Target, a colicin immunity domain-containing protein from Pseudomonas: MNSPCVEYRDLMWKYLSGELSVLAFQMSYIDKFKGERRALDEDVFLLLDELFGDADAYTEDEGLLMEDSEFYLDEQRFKEKVKYVFDKLRLKTG

Starting antibody Fv (numbered sequentially along each chain, with H: for heavy, L: for light and no prefix for target residues): VH: EVQLQQSGAELVKPGASVKLSCTASGFDLYSSALHWVKQRPEQGLEWIGRIKPFFGNTKYDPKFQGKATITADTSSNTAYLQLSSLTSEDTAVYYCARSHHLNYWGQGTTLTVSS VL: DIVLTQSQKFMSTSVGDRVSVTCKASQNVKNFLAWYQQKPGQSPKALIYSADIRQSGVPDRFTGSGSGTDFTLTISNVQSEDLAEYFCQQSGIGPYTFGGGTKLEIK

Here is the predicted structure of the unmutated complex.
Amino acid sequence: MNSPCVEYRDLMWKYLSGELSVLAFQMSYIDKFKGERRALDEDVFLLLDELFGDADAYTEDEGLLMEDSEFYLDEQRFKEKVKYVFDKLRLKTG
Amino acid sequence: EVQLQQSGAELVKPGASVKLSCTASGFDLYSSALHWVKQRPEQGLEWIGRIKPFFGNTKYDPKFQGKATITADTSSNTAYLQLSSLTSEDTAVYYCARSHHLNYWGQGTTLTVSS
Amino acid sequence: DIVLTQSQKFMSTSVGDRVSVTCKASQNVKNFLAWYQQKPGQSPKALIYSADIRQSGVPDRFTGSGSGTDFTLTISNVQSEDLAEYFCQQSGIGPYTFGGGTKLEIK
Repeated sequence: MNSPCVEYRDLMWKYLSGELSVLAFQMSYIDKFKGERRALDEDVFLLLDELFGDADAYTEDEGLLMEDSEFYLDEQRFKEKVKYVFDKLRLKTG
Repeated sequence: EVQLQQSGAELVKPGASVKLSCTASGFDLYSSALHWVKQRPEQGLEWIGRIKPFFGNTKYDPKFQGKATITADTSSNTAYLQLSSLTSEDTAVYYCARSHHLNYWGQGTTLTVSS
Repeated sequence: DIVLTQSQKFMSTSVGDRVSVTCKASQNVKNFLAWYQQKPGQSPKALIYSADIRQSGVPDRFTGSGSGTDFTLTISNVQSEDLAEYFCQQSGIGPYTFGGGTKLEIK
């Protein structure tokens, strides 16, 4: 069993590499983080908690994106954030 | 350790503007949501808005549109709350807090608006 | 805006007791409900997020439950240091909103 950091990093890679669609990643990430009961390093928790909020703001609904672009995220911006967090987690596992 | 260090108490006159600051340590403000919350004894806690510097976006409660402006300087890891056209209703303690769960809070800044 | 109602403004209890603080949302907020503790003269401290997940460092005698519109913070084996005001807060829809608070007194 890998560390929590490695598990989240690998889930993000599945999305970034194209193995998971954005919606599949969103659902899997939200479920994984909500079910997280392990003691996480504080810096890892902070990264994952922020990404959880970003995943929650992701939408494919063009109406919501146009109505409130300051609240909702499209895939391009969400993916950029996932890549940023992936890189941070990779440095911690490296 | 995560810390949000807020600027000191302010005493200002009605009609003026004020800019409160919140400096983060232990995490990068660039990749975090940073919120501002107003507290008055009889009105409780009111969410003002939040900024997400990574995305360059800011969201406000409609009640604070035009009153509050939230900005961030990621090079100094500092967020700001500017309040304009101050009235006695703006007298309150103002908190900054991080992440979408507001799970880390600053110590608060007392603003007193008095003639 | 989503209104969060904490129906009891004041509660009194004794050390060792079990007490429950309730929060009712005016609309379904799923599990996007948090609980905060605020002691006199201090800033709020996070206790629970996502309805039932304890923030790191929070004692296990604090538990959150509920979903949708009805939420509960339960404090078992109440301690004297639990003297505080407790707020719920939702982050599920639009502007974030807070409950009016419940002040817990300990005899």

All structures and effects on binding described here come from computer prediction, and none has been measured at the bench.

## Round 1: H:H101N

What happens when H:H101N replaces a CDR-H3 histidine with a smaller amide?

Result: The substitution is predicted to be tolerated but brings no gain, so the starting design remains the incumbent, the best so far. Asparagine keeps the hydrogen bond to D49 and gives up the packing against F52, which suggests that this ring contact is dispensable.

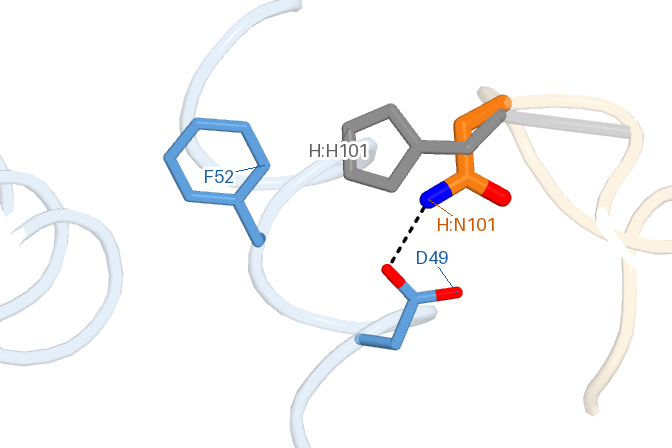
H:H101N beside D49 and F52, with the old side chain gray, the new one orange and target residues blue. Throughout, dashed lines are the polar contacts of just the one model drawn; some don't hold up in repeat predictions, and the text doesn't count them.

## Round 2: H:F55L

Can leucine stand in for a CDR-H2 phenylalanine in H:F55L?

Result: The calculation strongly disfavors it, and it is dropped. The phenylalanine lies against D54, L73, R77 and K81, whereas leucine only grazes R77. Hydrophobicity alone seems insufficient, and the broad ring is probably needed to span these side chains.

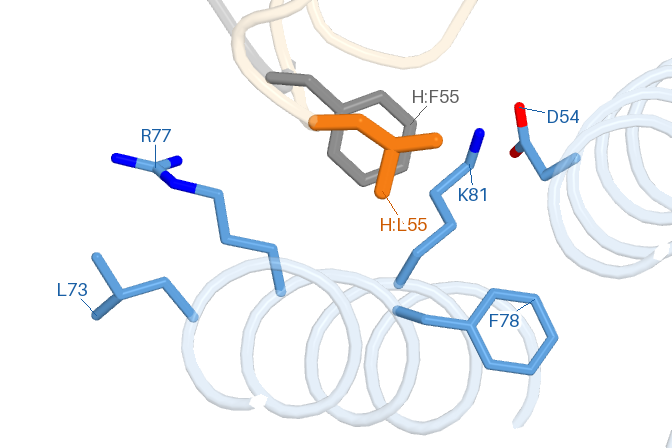
H:F55L among D54, L73, R77, F78 and K81.

## Round 3: H:S32R + H:F55L

How does the same leucine fare with a CDR-H1 arginine near the acidic E50, in H:S32R + H:F55L?

Result: The pair comes out far behind in the prediction. H:S32 originally brushes E50, but neither new residue can be placed reliably, so contacts offer no explanation. The leucine, already costly alone, could account for the outcome.

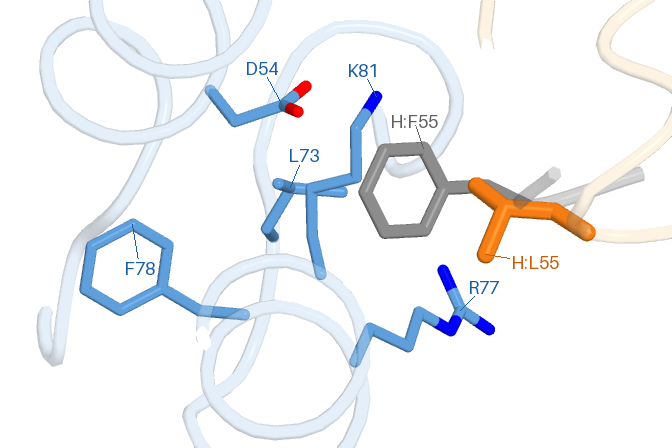
H:F55L with D54, L73, R77, F78 and K81 around it.

## Round 4: H:K52Y

What follows when H:K52Y exchanges a CDR-H2 charge for an aromatic ring?

Result: The prediction is about level, and the incumbent stays. The lysine's salt bridge to D54 gives way to tyrosine packing against E50 and D54, with hydrogen bonds to D54 and K81. Elsewhere H:F55 loses D54 while H:W47 gains F71, so gains and losses may cancel.

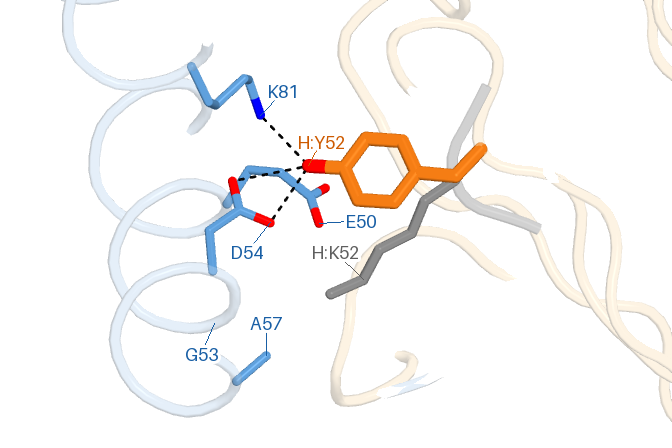
H:K52Y near E50, D54 and K81.

## Round 5: H:N57T

What does a branched threonine do in CDR-H2, in H:N57T?

Result: It is favored by the calculation and enters the incumbent. Asparagine rests against E70, in a target loop, and hydrogen-bonds to its backbone. Threonine keeps only the packing, so the contacts do not explain the gain.

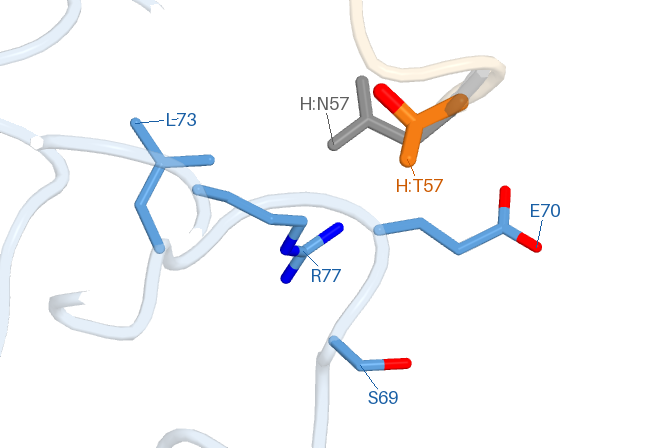
H:N57T beside S69, E70, L73 and R77.

## Round 6: H:A33F + H:T58I

How does the interface respond to added hydrophobic bulk in CDR-H1 and CDR-H2, with H:A33F + H:T58I?

Result: The combination is predicted to be severely damaging and is discarded. The backbone hydrogen bond from H:A33 to E50 becomes a packing contact, and position H:58 loses its backbone bond to E70. H:K52 and H:F55 also lose D54, perhaps because the new ring crowds them.

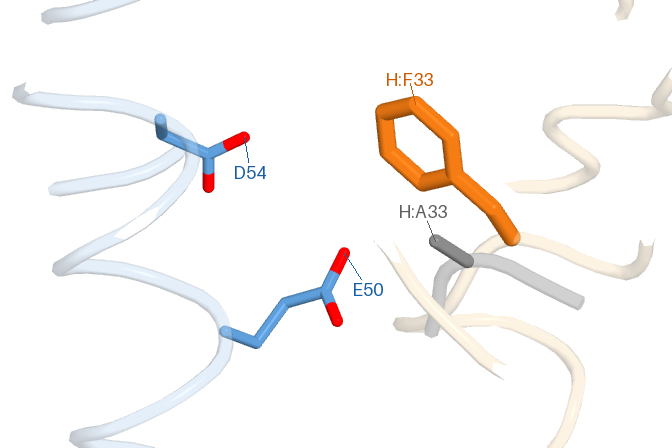
H:A33F next to E50 and D54.

## Round 7: H:T58I + L:G92K

What if that isoleucine is paired with a CDR-L3 lysine, in H:T58I + L:G92K?

Result: This design comes out ahead in the prediction, and both substitutions join the incumbent. H:I58 keeps the backbone bond to E70, and L:K92 lightly touches F71 and Y72, where glycine has no lasting contact. H:R50 gains a bond to the F71 backbone, and H:K59 settles against E70. A closer fit to this loop may explain the gain, though neither substitution can be credited alone.

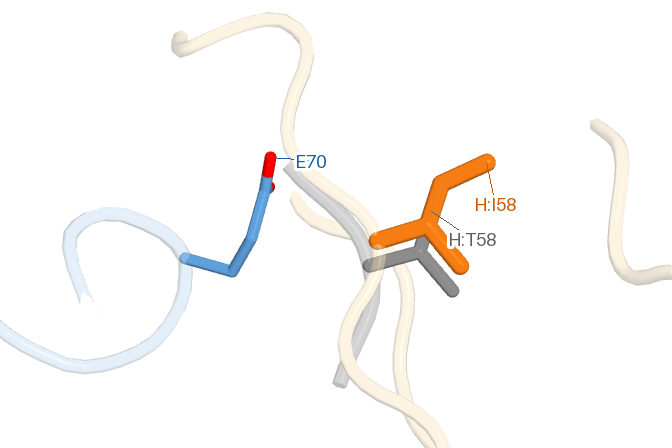
H:T58I beside E70.

## Round 8: H:S32P + H:H101Y

What comes of a proline in CDR-H1 and a tyrosine in CDR-H3, H:S32P + H:H101Y?

Result: The calculation heavily disfavors the pair. Proline presses closer to E50 than serine does, and E50 trades its bond with the H:A33 backbone for one with H:S31. Tyrosine retains F52 but loses the hydrogen bond to D49. Either disturbance along this acidic helix could be responsible.

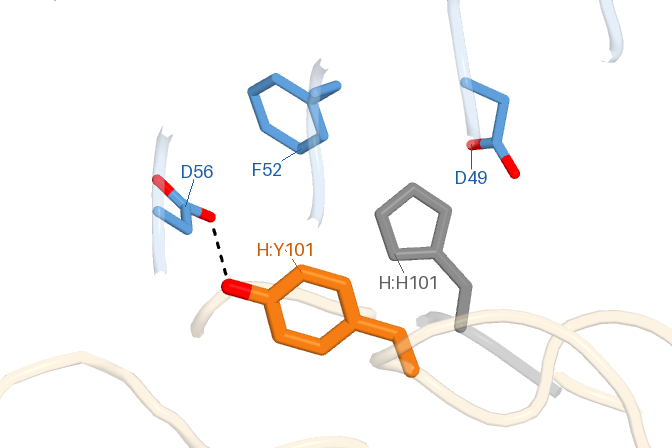
H:H101Y with D49, F52 and D56.

## Round 9: H:A33F + H:H100R

Does the acidic surface suit a CDR-H3 arginine alongside a CDR-H1 phenylalanine, in H:A33F + H:H100R?

Result: The prediction puts this design far behind. H:H100 simply rests on G53, while arginine also reaches A57 and F71 and forms a salt bridge with D54. However, H:K52 and H:F55 lose D54, and position H:33 loses its backbone bond to E50. These losses echo round 6, casting suspicion on the phenylalanine without isolating it.

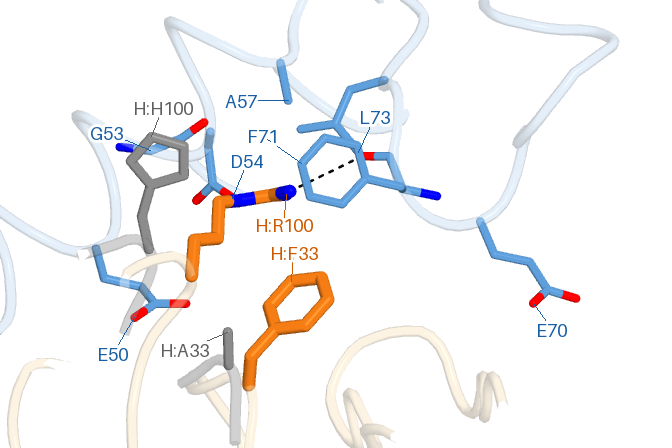
H:A33F + H:H100R among E50, G53, D54, A57, E70 and F71.

## Round 10: H:H100R + H:N103D

What happens when H:H100R + H:N103D puts opposite charges into CDR-H3?

Result: Together they are predicted to be very damaging. Arginine only reproduces the histidine's contact with G53. Aspartate replaces a hydrogen bond to D49 with a negative charge close to that carboxylate, so repulsion is a likely contributor.

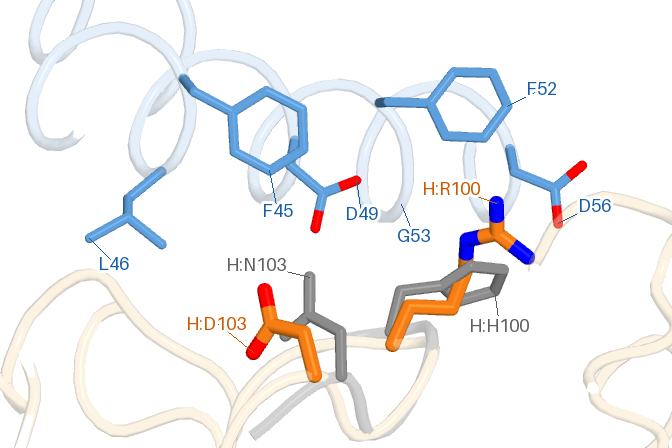
H:H100R + H:N103D near F45, L46, D49, F52, G53 and D56.

## Round 11: H:H101Y + L:G94A

How does the CDR-H3 tyrosine do with an added methyl group in CDR-L3, in H:H101Y + L:G94A?

Result: The pair is disfavored by the calculation. Tyrosine stays against F52 but bonds to D56 instead of D49. Position L:94 shifts its faint contact from F71 to D68, and H:R50 lets go of F71. Both designs with H:Y101 lose its D49 bond while the tolerated asparagine keeps it, suggesting that this bond matters.

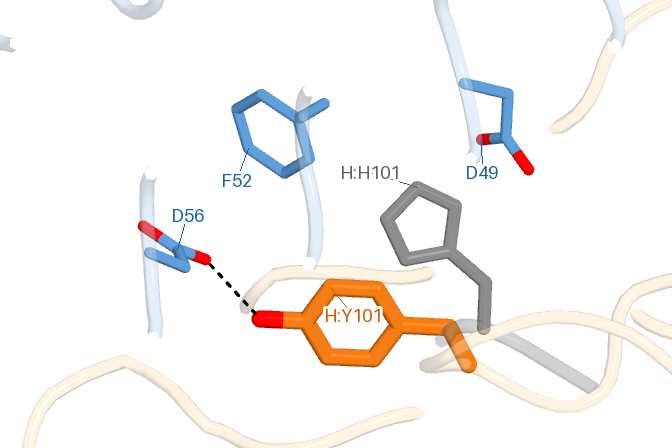
H:H101Y beside D49, F52 and D56.

## Round 12: H:S99K + L:I53L

What does H:S99K + L:I53L achieve by placing a lysine near D49 and reshaping a CDR-L2 side chain?

Result: It falls far behind in the prediction. Lysine loses the serine's hydrogen bond to D49 and finds no stable partner, and H:N103 loses D49 too. Leucine gives up a slight contact with K34. A complementary charge probably helps little when the side chain is too long for the site.

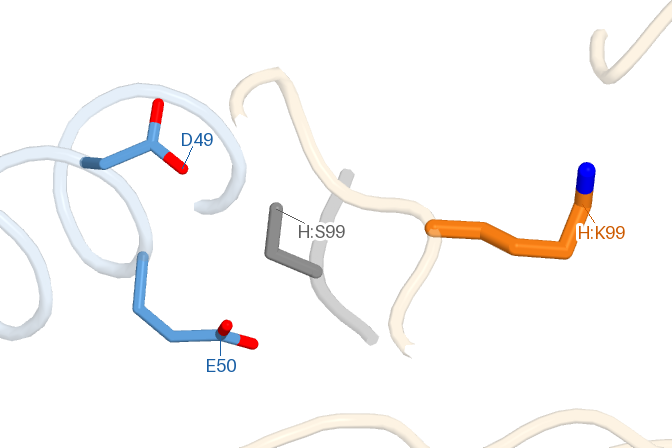
H:S99K near D49 and E50.

## Round 13: H:S32P + H:H100R

How do the CDR-H1 proline and CDR-H3 arginine behave together, in H:S32P + H:H100R?

Result: They are strongly disfavored by the calculation. Arginine keeps G53 and adds A57 and the F71 backbone, while proline leans on E50. The H:K52 salt bridge to D54 disappears, as does the H:A33 backbone bond to E50. That bond is also lost in round 8, so proline may distort the neighboring backbone.

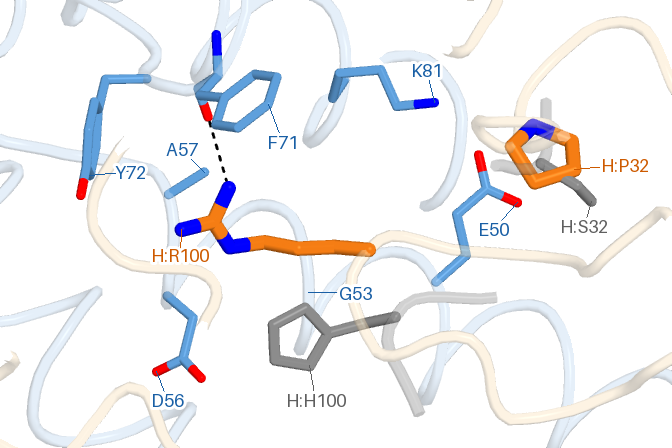
H:S32P + H:H100R with E50, G53, A57 and F71.

## Round 14: H:S32N + H:T57H

What do larger polar residues in CDR-H1 and CDR-H2 bring, in H:S32N + H:T57H?

Result: The pair is predicted to be tolerated, with no clear change, and is not adopted. Asparagine contacts E50 more fully, and histidine keeps E70 while bonding to R77 and the S69 backbone. Losses elsewhere may offset this, including the H:R98 salt bridge to E50 and the H:H101 contact with F52.

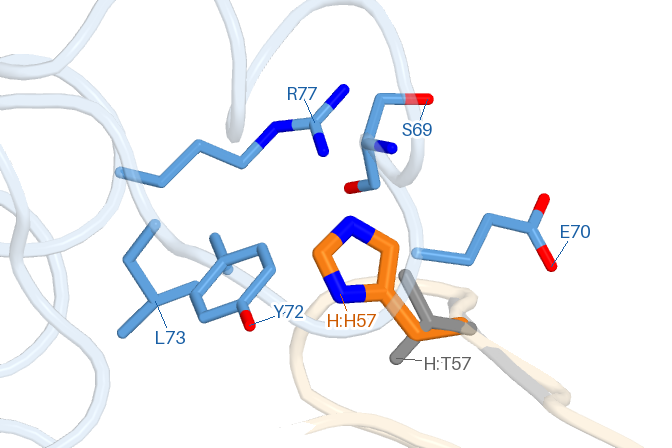
H:T57H among S69, E70, Y72, L73 and R77.

## Round 15: H:S99H + L:S91R

What if serines in CDR-H3 and CDR-L3 both grow, in H:S99H + L:S91R?

Result: The predicted effect is severely damaging. Histidine lies against E50 instead of bonding to D49, and arginine loses a faint F71 contact without finding another. As in round 12, a larger residue at H:99 seems to fit poorly, although neither round isolates it.

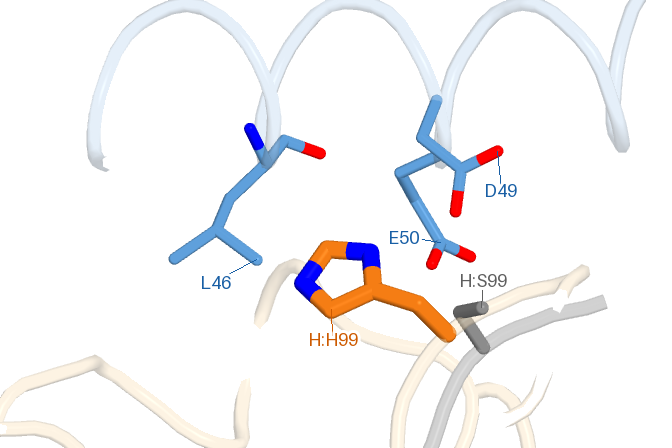
H:S99H near L46, D49 and E50.

## Round 16: H:H100R

What does H:H100R do on its own?

Result: It comes out behind in the prediction, and the incumbent keeps its histidine. Arginine retains G53 and adds a salt bridge to D56, while H:R50 loses its bond to the F71 backbone. The new charge pair apparently fails to repay the cost of accommodating a long side chain. Arginine probably contributes to the larger setbacks in rounds 9, 10 and 13.

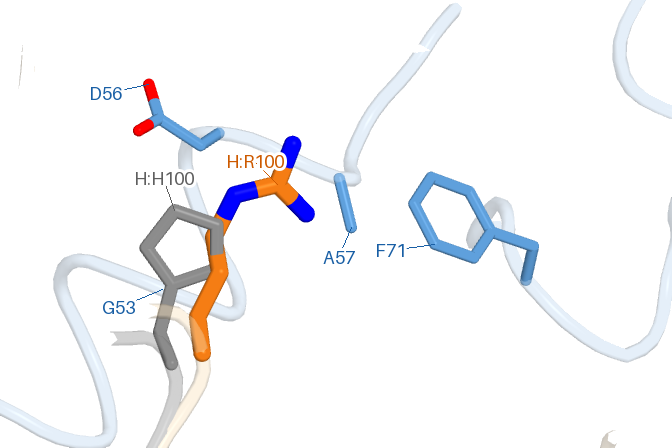
H:H100R beside G53, D56, A57 and F71.

## Round 17: H:R98P + L:S91G

What follows when H:R98P + L:S91G puts proline at the base of CDR-H3 and glycine in CDR-L3?

Result: The pair is predicted to be advantageous and joins the incumbent. Proline keeps the contact with L46 but gives up the salt bridge to E50, and glycine loses a light touch on F71. H:V2 now engages E42 and H:F27 meets L46, while H:R50 loses F71 and H:N103 loses its D49 bond. Better seating against E42 and L46 may outweigh these losses, but the two substitutions' shares are unknown.

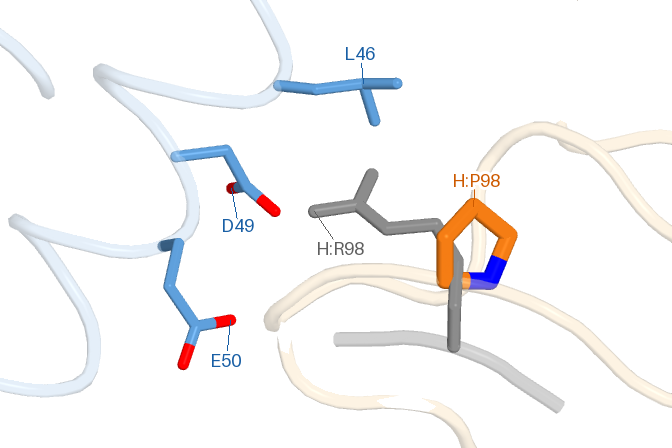
H:R98P with L46, D49 and E50.

## What the predictions favor

The best design overall carries H:N57T + H:T58I + H:R98P + L:S91G + L:G92K. It comes out far ahead of the start in the prediction, with a confidently modelled interface.

Its sequence: VH: EVQLQQSGAELVKPGASVKLSCTASGFDLYSSALHWVKQRPEQGLEWIGRIKPFFGTIKYDPKFQGKATITADTSSNTAYLQLSSLTSEDTAVYYCAPSHHLNYWGQGTTLTVSS VL: DIVLTQSQKFMSTSVGDRVSVTCKASQNVKNFLAWYQQKPGQSPKALIYSADIRQSGVPDRFTGSGSGTDFTLTISNVQSEDLAEYFCQQGKIGPYTFGGGTKLEIK

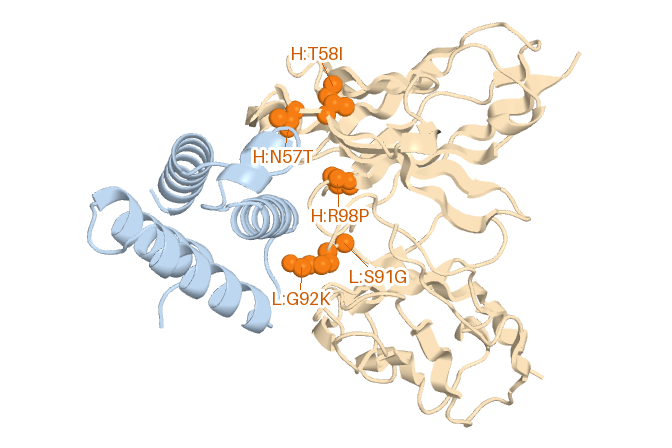
The final complex, with the target pale blue, the binder pale orange and side chains that differ from the start as orange spheres.

The predictions favor aromatic cover for the target's helical surface from R77 to Y84, supplied by H:Y30, H:F54 and H:F55. The evidence is clearest at H:55, where leucine is a poor substitute. Nearby, D54 accepts either lysine or tyrosine at H:52.

Around D49 and E50, the calculation favors compact hydrogen-bonding groups: serine at H:99, histidine or asparagine at H:101, and the backbone of a small H:A33. Histidine is preferred to arginine at H:100.

The target loop around E70 is held by H:R50, H:T57, the H:I58 backbone and H:K59, which pairs with D68. L46 takes nonpolar contacts from H:V2, H:F27, H:P98 and H:Y104. Support for H:I58 with L:K92, and for H:P98 with L:G91, applies to each only as a pair.

The predictions argue against adding long positive side chains merely because the surface is acidic. On evidence from paired substitutions, they also disfavor bulk at H:33 or H:99, proline at H:32, tyrosine at H:101 and a negative charge at H:103 beside D49.